# Recognition of a gammaproteobacterial STAS domain by an antibody Fv

An arginine projects from a helix of the target, a STAS domain-containing protein from Gammaproteobacteria, offering a charged tip for salt bridges and a long stem for packing. The binder facing it is an antibody Fv. All structures and binding effects here are predicted by computation, and none is measured.

Target sequence: MGNSMDPVHIEHTADTTHVALEAALGIRDARALHEKLNTVLAAATAIVIDGSRIERLDAAAMQVLAGFTRAARQRGLALTWHSPSPVLQQAARVLGLEIILEMAS

Starting Fv: VH: QVQLVQSGAEVKKPGASVKVSCKASGYDFFFSFIHWVRQAPGQGLEWMGETLDLFDLETYNEKFKGKATMTRDTSTSTAYMELSSLRSEDTAVYYCTIESVVSYAEKYWGQGTLVTVSS VL: DIVMTQTPLSLSVTPGQPASISCRSSQSLLYSNGYNYLEWYLQKPGQSPKLLIYKGSDRASGVPDRFSGSGSGTDFTLKISRVEAEDVGVYYCFQSLQTPRTFGQGTKLEIK

Modelled complex:
């Protein structure tokens, strides 16, 4: 049996697109992450990102997420984080990306 | 260390087209926004549009849709802007700029490309 | 579109004296992440524009501390505490909150 897991799961509703990030995001996931997040931008709805499962991510994944949140904001799409994990929050703080990722407190 | 080098000045006749290039070095082109900005002689700055290579996205100022086409080549870290059906009012300096998706603090500008449209 | 209005459109300043430029946006530039999407640029004669201030108040790298930005929401100010000859040029405010991104009309600063 194959055990391939998507780095992100997307559920479109009429008004909102839900984006669930998986536990590990890295350079090997960049293409799948890029492709899936492009579909979210194209849907042009409000966005809820669930970051609660994140246990590991690298700089490339962070850059993809930063580009995504900036692209969504530029298009006027409301974007909300649902429960960003402590690992994700710490990575954003250390890299100085809290404002760009819209996680500033 | 970051450089944006634009193609040289162009003189064109009305009705022609022109393609301005903007080559970036010392910067991560894939994870960057590229903007194009116009400045007519003696006038202010006007934002024309932007591209984001990461998501293969283009966003145009409506004023320039149909006039400008913005493209890029990631393998050479080069952005392009083509202007079609040139008219005398398209005479301007055209700038490219680059900014990373991970920083608001750093914006770099090309030297500008003068496009002159005259009979 | 967000309209950016600068005042004054020109300034003539004696070297060593302060200068102040106002920028007003037609909509608030303060976003829910606490960021003011307002930038200031200087275009010196014959040169490309150069970033001076981002976030409404933060100096870009290499910008002298005599330049300061203040304000929030719809009203922003650029101040030069002591104008020097190298400060001549045109100052633009710029909003990056939404597309189309827009500049103010520019403020020309000259030495008297």
């Amino acid at each position: 049996m194959g055990n391939s897991m998507d780095p992100v799961h997307i559920e479109h509703t009429a008004d909102t697109t839900h984006v669930a990030l998986e536990a590990a995001l890295g350079i090997r996931d960049a293409r799948a992450l890029h492709e899936k997040l492009n579909t979210v931008l194209a849907a042009a709805t409000a966005i809820v990102i669930d970051g609660s499962r994140i246990e590991r991510l690298d700089a490339a994944a962070m850059q993809v997420l930063a580009g995504f949140t900036r692209a969504a904001r530029q298009r006027g799409l409301a974007l909300t984080w649902h429960s960003p994990s402590p690992v994700l929050q710490q990575a954003a703080r250390v890299l100085g990306l809290e404002i760009i990722l819209e996680m500033a407190s | 260390q970051v450089q944006l080098v634009q193609s040289g000045a162009e003189v064109k006749k009305p009705g022609a087209s022109v393609k301005v290039s903007c080559k970036a070095s010392g910067y991560d082109f894939f994870f960057s926004f590229i903007h194009w900005v116009r400045q007519a002689p003696g006038q202010g700055l006007e934002w024309m549009g932007e591209t984001l290579d990461l998501f293969d996205l283009e966003t145009y100022n409506e004023k320039f849709k149909g006039k400008a086409t913005m493209t890029r080549d990631t393998s050479t870290s080069t952005a392009y802007m083509e202007l079609s059906s040139l008219r005398s009012e398209d005479t301007a300096v055209y700038y490219c700029t680059i900014e990373s998706v991970v920083s608001y603090a750093e914006k770099y500008w090309g030297q500008g490309t003068l496009v002159t449209v005259s009979s | 579109d967000i309209v950016m209005t600068q005042t004054p459109l020109s300034l003539s300043v004696t070297p060593g004296q302060p200068a102040s430029i106002s920028c007003r946006s037609s909509q608030s530039l303060l976003y829910s992440n606490g960021y003011n999407y307002l930038e200031w640029y200087l275009q010196k004669p014959g040169q490309s524009p150069k970033l001076l201030i981002y976030k409404g108040s933060d100096r870009a790298s290499g910008v002298p501390d005599r330049f300061s930005g203040s304000g929030s929401g719809t009203d922003f100010t650029l101040k030069i505490s002591r104008v020097e000859a190298e400060d001549v040029g045109v100052y633009y405010c710029f909003q990056s909150l939404q597309t189309p991104r827009t500049f103010g009309q520019g403020t020309k600063l000259e030495i008297k």

The prefixes H: and L: mark the binder's heavy and light chains, and unprefixed residues belong to the target. Numbering runs sequentially along each chain. In the starting model, that arginine, Arg70, pairs with H:Glu99 and rests against H:Phe33 and H:Tyr104. Each step is compared with the baseline, the best design so far.

Step 1. H:Phe55Ile/H:Ser100Gly is predicted to bind far more weakly. In the baseline, H:Phe55 of CDR-H2 lies against His34, Leu37, Asn38, Leu41, Gly67 and Phe68, while the backbone of H:Ser100 hydrogen-bonds to Arg70. The variant yields no reliable docked structure. Isoleucine may fill the patch poorly and glycine may loosen CDR-H3, but their effects cannot be separated.

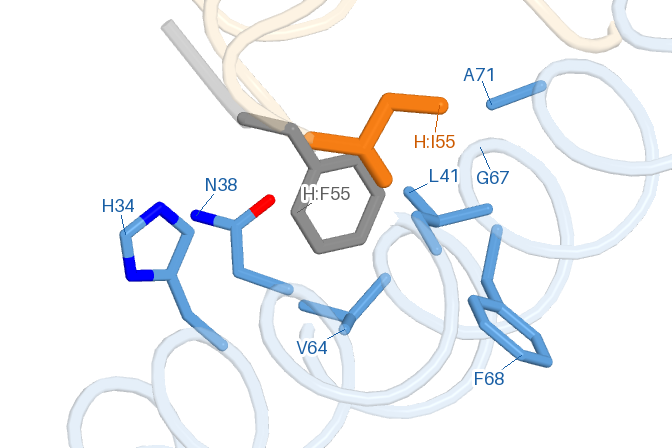
H:Phe55Ile is overlaid on the baseline pose near His34, Asn38 and Phe68, with the old side chain gray, the new one orange and target residues blue. The close-ups each come from a single predicted structure, whose polar contacts are dashed; the text counts only contacts that most of the models share.

Step 2. With H:Leu52Ala, predicted binding is improved. The CDR-H2 leucine only grazes Gly67 and Ala71, and alanine makes no lasting contact. The pose shifts, however: H:Glu50 gains a salt bridge to Arg70, H:Phe33 reaches Gly67 and H:Phe31 reaches Ala60. Backbone hydrogen bonds from H:Leu54 to His34 and H:Ser100 to Arg70 are lost, as is H:Val101 packing on Gly67. Removing bulk probably lets the neighbors settle more favorably. This variant becomes the baseline.

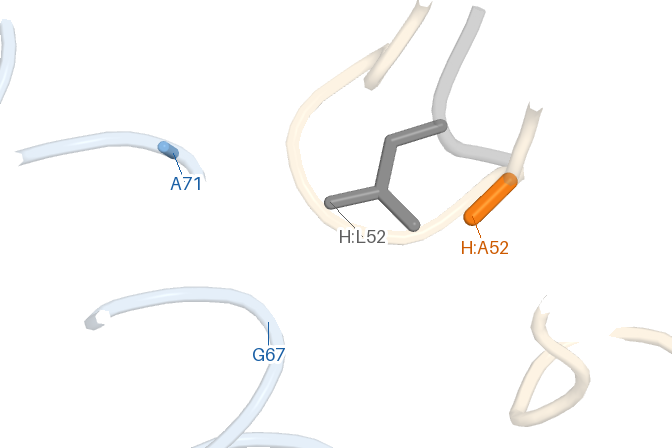
H:Leu52Ala is shown beside Gly67 and Ala71.

Step 3. H:Phe31Val/L:Ser96Asp ranks far worse. H:Phe31 in CDR-H1 covers Ala30, Ala60, Gln63 and Val64 and hydrogen-bonds to Gln63 through its backbone, whereas valine retains only the Gln63 packing. In a shifted pose, the aspartate gains a salt bridge and backbone hydrogen bond to Arg73, where serine had no stable contact, but L:Arg101 also approaches that positive charge. Either substitution could be responsible.

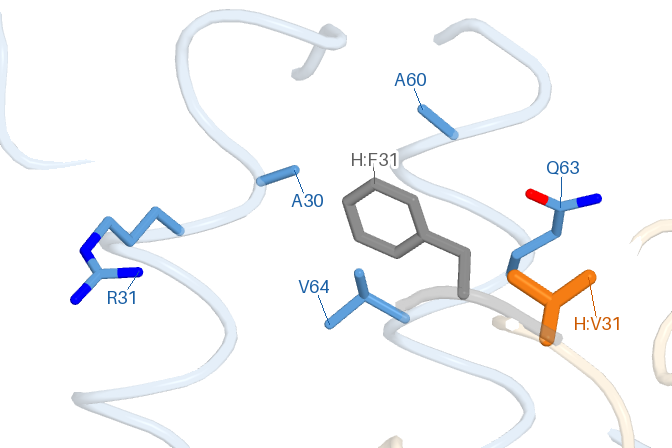
H:Phe31Val is shown with Ala30, Ala60, Gln63 and Val64.

Step 4. H:Phe55Ile/L:Tyr37Arg is predicted to be strongly deleterious. The substitutions remove the ring from the patch around Phe68 and a CDR-L1 tyrosine that packs against Ile99 and hydrogen-bonds to its backbone. No dependable pose emerges. Both variants containing H:Ile55 fare badly, which casts suspicion on it, although neither isolates it.

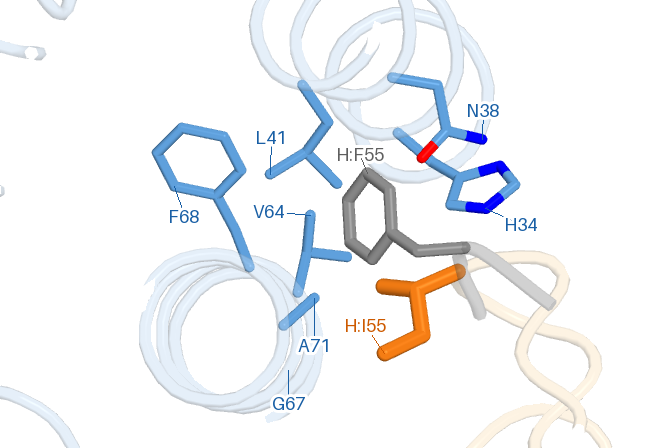
H:Phe55Ile is shown among His34, Asn38, Leu41 and Phe68.

Step 5. L:Arg101Asn reduces predicted binding. This CDR-L3 arginine sits near the like charge of Arg70, so its removal might be expected to help. Asparagine makes no persistent contact, and H:Val102 gains packing on Gln63. These contacts do not explain the loss.

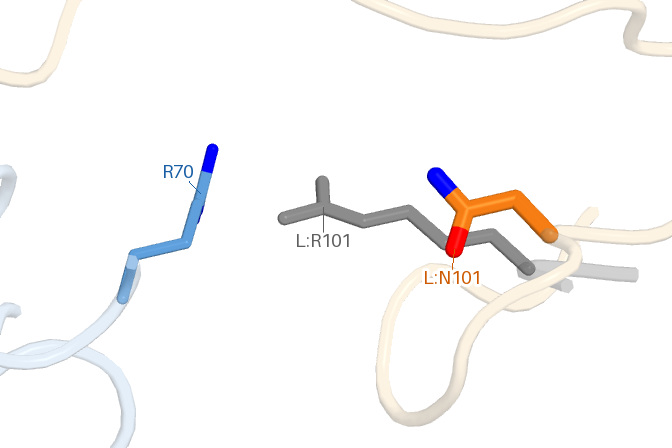
L:Arg101Asn is shown near Arg70.

Step 6. L:Ser96Asp alone ranks far worse. Neither residue holds a contact with the target, and the salt bridge of step 3 is absent, though H:Val102 now touches Leu95. An unpaired charge in CDR-L3 may be costly. Since the aspartate is damaging by itself, step 3 cannot establish the cost of H:Phe31Val.

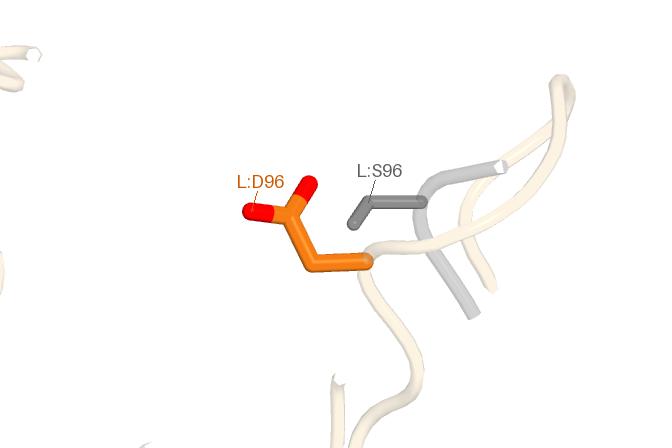
L:Ser96Asp is shown with no target residue close enough to draw.

Step 7. H:Tyr27Lys is predicted to bind much more weakly. The CDR-H1 tyrosine merely brushes Gln63, lysine makes no regular contact, and L:Leu97 gains packing on Ile99. Such small changes hardly account for the result, so the ring may instead support its own loop.

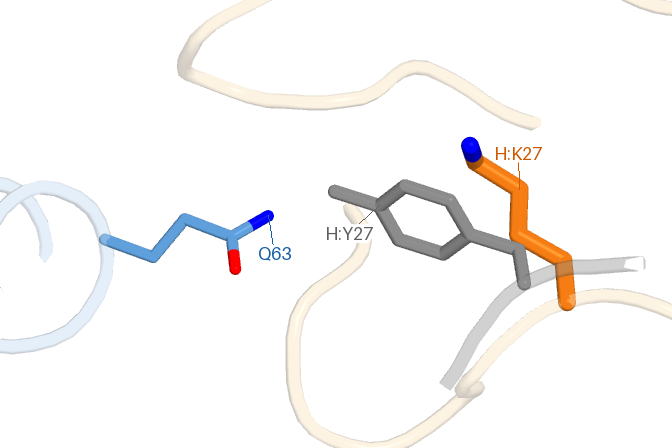
H:Tyr27Lys is shown near Gln63.

Step 8. For H:Phe33Leu, predicted binding is sharply reduced. The CDR-H1 phenylalanine lies over Ala66, Gly67 and Arg70, while leucine scarcely reaches Arg70. A flat ring probably suits the shallow helix surface left by alanine and glycine, and can also lie along the arginine.

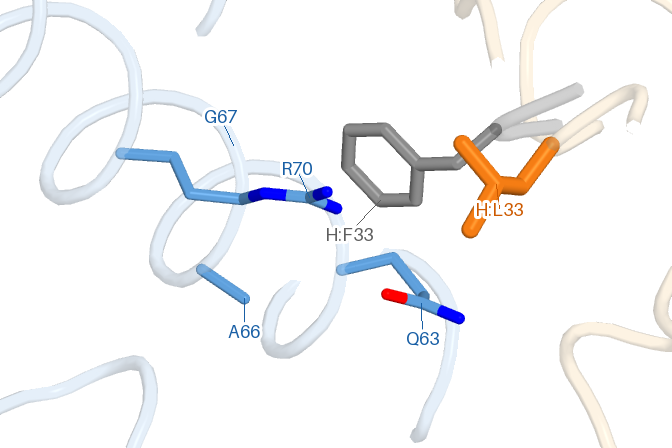
H:Phe33Leu is shown with Ala66, Gly67 and Arg70.

Step 9. H:Phe55Met ranks worse. Methionine preserves most of the packing, including Leu37, Leu41 and Phe68, but loses Val64 and the backbone hydrogen bond to His34. A flexible hydrophobic chain appears to be only a partial substitute for the broad, rigid ring.

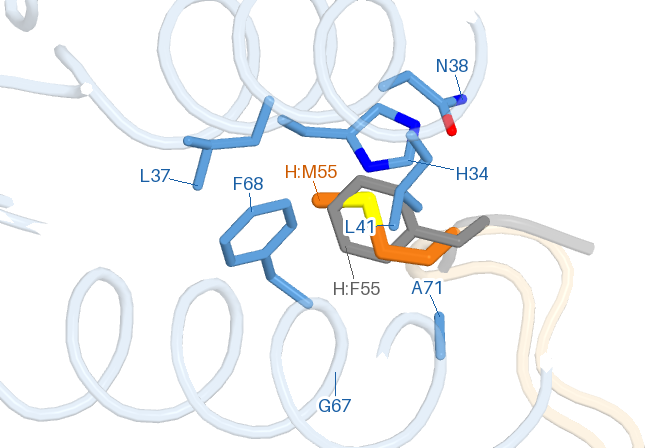
H:Phe55Met is shown among His34, Leu37, Leu41 and Phe68.

Step 10. H:Phe33Tyr is predicted to be deleterious, though less so than leucine. Tyrosine stays on Arg70 but leaves Ala66 and Gly67. H:Leu54 and H:Phe55 lose Val64 and H:Leu57 loses Arg70, while H:Val102 gains Gln63 and Leu97. The ring seems useful, but its added hydroxyl may not fit against the helix.

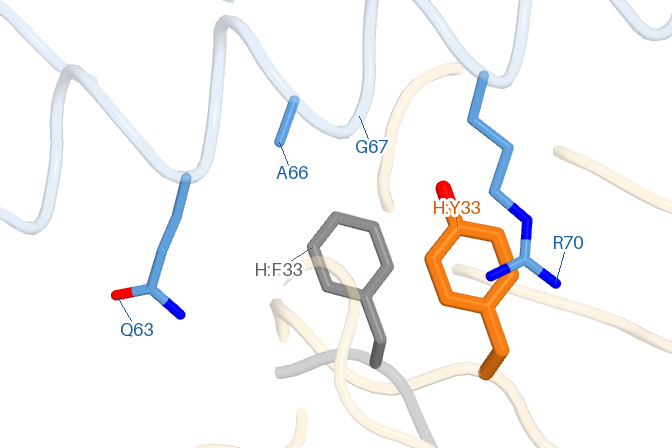
H:Phe33Tyr is shown with Ala66, Gly67 and Arg70.

Step 11. L:Tyr37Phe is predicted to bind more weakly. Packing against Ile99 survives, but the hydrogen bond to its backbone disappears with the hydroxyl. That bond is the likely source of tyrosine's advantage here.

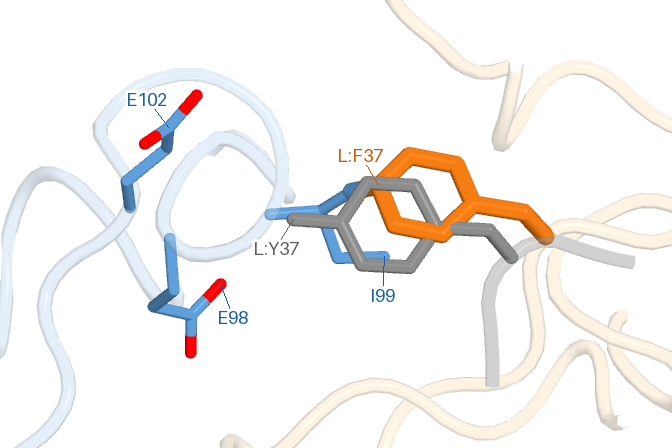
L:Tyr37Phe is shown with Glu98, Ile99 and Glu102.

Step 12. H:Phe55Asn ranks far worse. No credible pose is obtained once the ring spanning Leu37, Leu41, Val64 and Phe68 is replaced. A short polar amide is presumably ill suited to this largely nonpolar surface, consistent with the milder penalty for methionine.

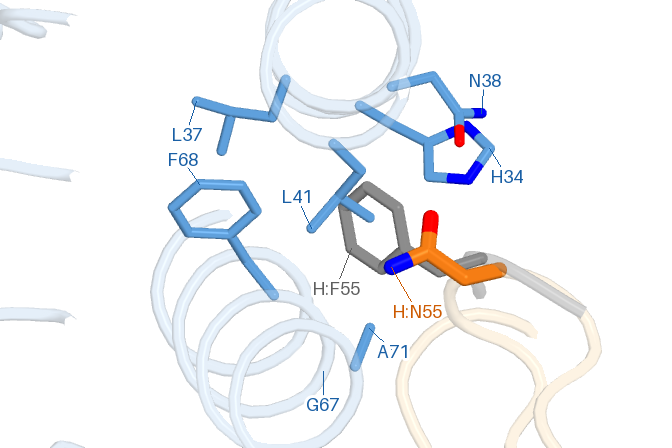
H:Phe55Asn is overlaid on the baseline pose near Leu37, Leu41 and Phe68.

Step 13. Predicted binding is reduced by H:Tyr27Leu. Like lysine, leucine gives up the faint contact with Gln63, but its penalty is smaller. This fits a structural role in which hydrophobic bulk partly replaces the ring, although the interface contacts cannot confirm it.

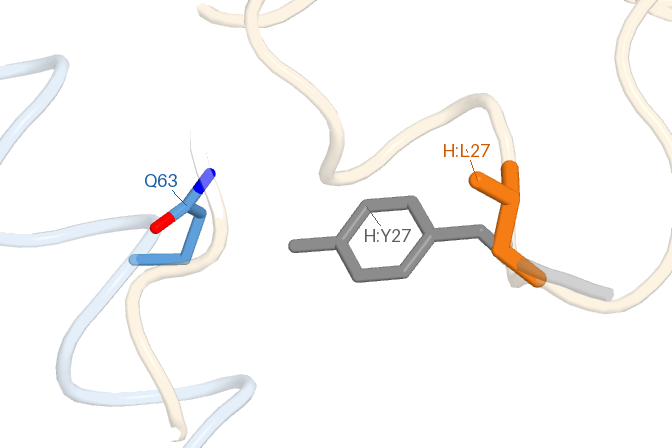
H:Tyr27Leu is shown near Gln63.

Step 14. L:Arg101Lys is predicted to be about neutral, and the baseline keeps arginine. Lysine likewise places a positive charge near Arg70. Taken with step 5, this suggests that a long or basic side chain has some value in this pose despite the apparent repulsion.

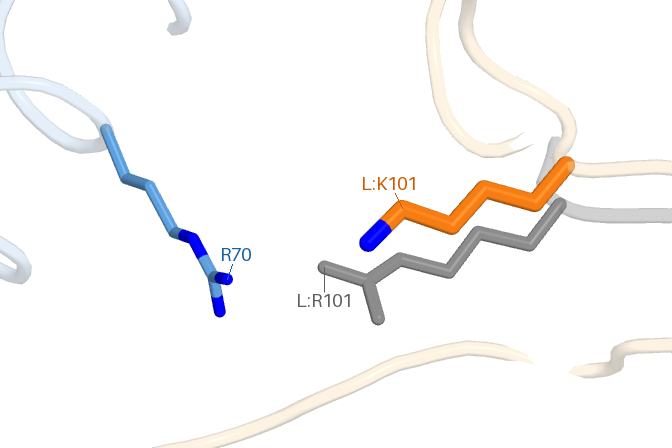
L:Arg101Lys is shown near Arg70.

Step 15. L:Thr99Leu/L:Arg101Asn is predicted to bind more tightly. Threonine had no sustained contact, but in a shifted pose leucine packs against Gln74 and Arg75, and its backbone hydrogen-bonds to Gln74. The asparagine also bonds to Gln74. Elsewhere, H:His35 bonds to Arg70, the H:Phe55 backbone bonds to Asn38, and H:Leu57 moves from Arg70 to Arg75, while H:Phe33 loses Gly67 and H:Phe55 loses Ala71. Asparagine alone ranked worse, so the gain appears to need the leucine, which may bring the amide within reach of a partner. Both substitutions enter the baseline.

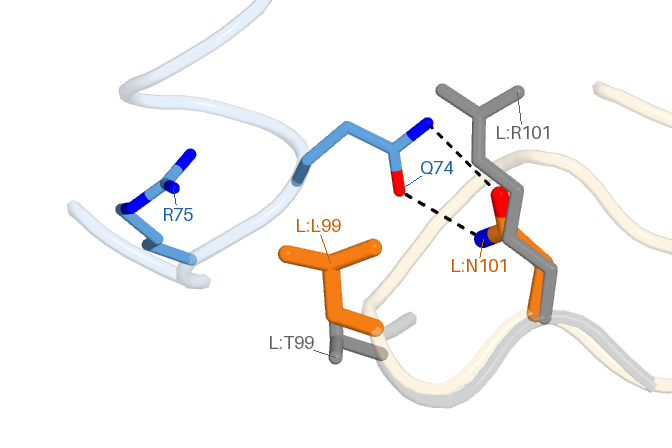
L:Thr99Leu/L:Arg101Asn is shown with Gln74 and Arg75, the old binder overlaid on the new pose.

Step 16. H:Thr59Leu/L:Leu97Lys greatly reduces predicted binding. In CDR-H2, a hydrogen bond to Arg75 gives way to packing on Gln74. In CDR-L3, leucine's packing and backbone bond with Arg73 dwindle to a glancing contact by lysine. The pose shifts, and the contacts of H:Phe31 with Ala60, H:Phe55 with Asn38 through its backbone, and H:Leu57 with Arg75 are lost. Both the missing hydroxyl and the added positive charge could contribute.

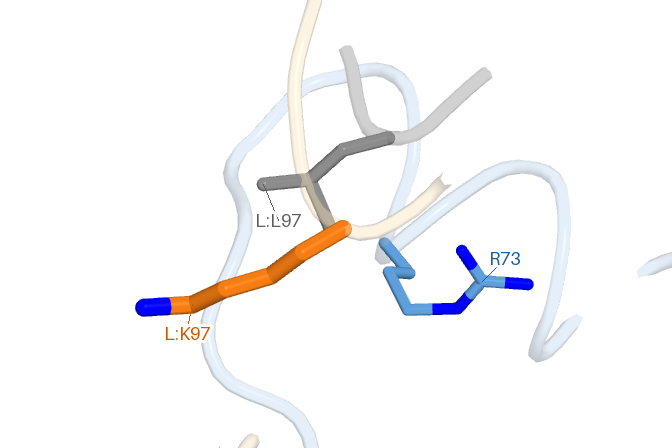
L:Leu97Lys is shown beside Arg73.

Step 17. L:Gln98Ser/L:Asn101Tyr ranks far worse. Glutamine lightly touches Arg73, Gln74 and Gly76, and serine only skims Arg73. Tyrosine loses the asparagine's hydrogen bond to Gln74. As the pose shifts, H:Glu50 bonds to Gln74, but the step 15 gains at H:His35, H:Phe55 and H:Leu57 disappear. The larger ring may disturb this arrangement, though the serine could share responsibility.

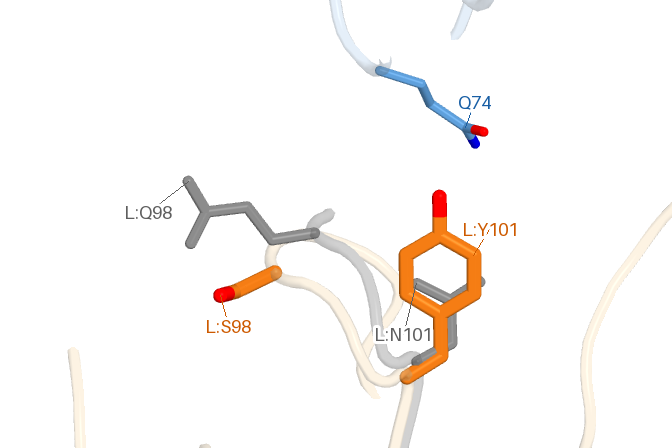
L:Gln98Ser/L:Asn101Tyr is shown with Gln74, the old binder overlaid on the new pose.

Step 18. L:Tyr35Val is predicted to be beneficial. This CDR-L1 tyrosine packed against Ile99 in the starting model but has no consistent contact in the baseline. Valine just touches Ile99, and H:Leu57 gains packing on Leu41. Trimming an idle ring may ease the fit, though the contacts offer only a partial explanation. The substitution is retained.

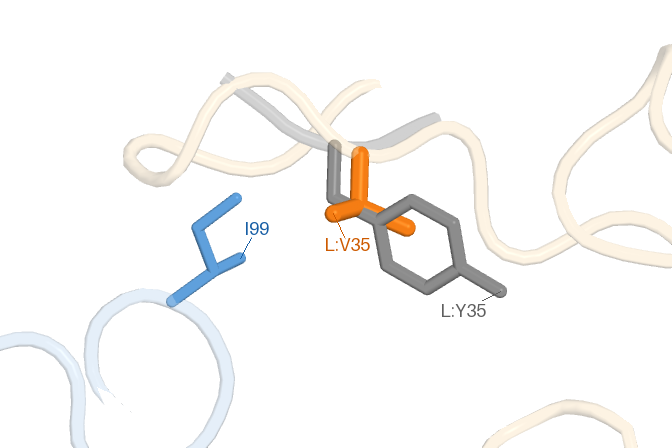
L:Tyr35Val is shown near Ile99.

The best design overall carries H:Leu52Ala/L:Tyr35Val/L:Thr99Leu/L:Arg101Asn. It ranks far better than the starting Fv, and its interface is predicted with confidence.

Final Fv: VH: QVQLVQSGAEVKKPGASVKVSCKASGYDFFFSFIHWVRQAPGQGLEWMGETADLFDLETYNEKFKGKATMTRDTSTSTAYMELSSLRSEDTAVYYCTIESVVSYAEKYWGQGTLVTVSS VL: DIVMTQTPLSLSVTPGQPASISCRSSQSLLYSNGVNYLEWYLQKPGQSPKLLIYKGSDRASGVPDRFSGSGSGTDFTLKISRVEAEDVGVYYCFQSLQLPNTFGQGTKLEIK

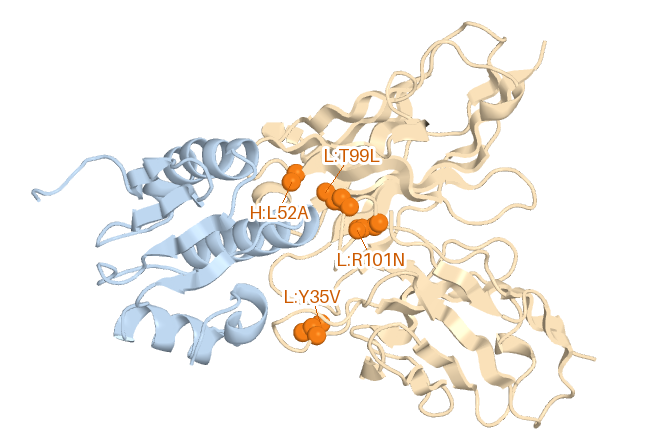
The final complex is shown with the target pale blue, the binder pale orange and side chains that differ from the start as orange spheres.

For this target, the predictions favor phenylalanine at H:55, over the patch around Leu37, Leu41 and Phe68, and at H:33, against Arg70. The final model surrounds Arg70 with the acids H:Glu50 and H:Glu99 and a hydrogen bond from H:His35, while H:Phe31, H:Val101 and H:Val102 supply nonpolar packing around Gln63. On the light chain, the predictions favor the hydroxyl of L:Tyr37, which ends up bonded to Arg73 beside L:Leu97, and the pairing of hydrophobic L:Leu99 with the small amide of L:Asn101 at Gln74.

Smaller side chains are preferred at H:52 and L:35, where the originals made little contact when replaced, but sparse contact is no guarantee that a residue is dispensable, as H:Tyr27 shows. The predictions argue against polar or nonaromatic replacements at H:55, leucine or an added hydroxyl at H:33, and aspartate at L:96, even when a salt bridge to Arg73 looks within reach.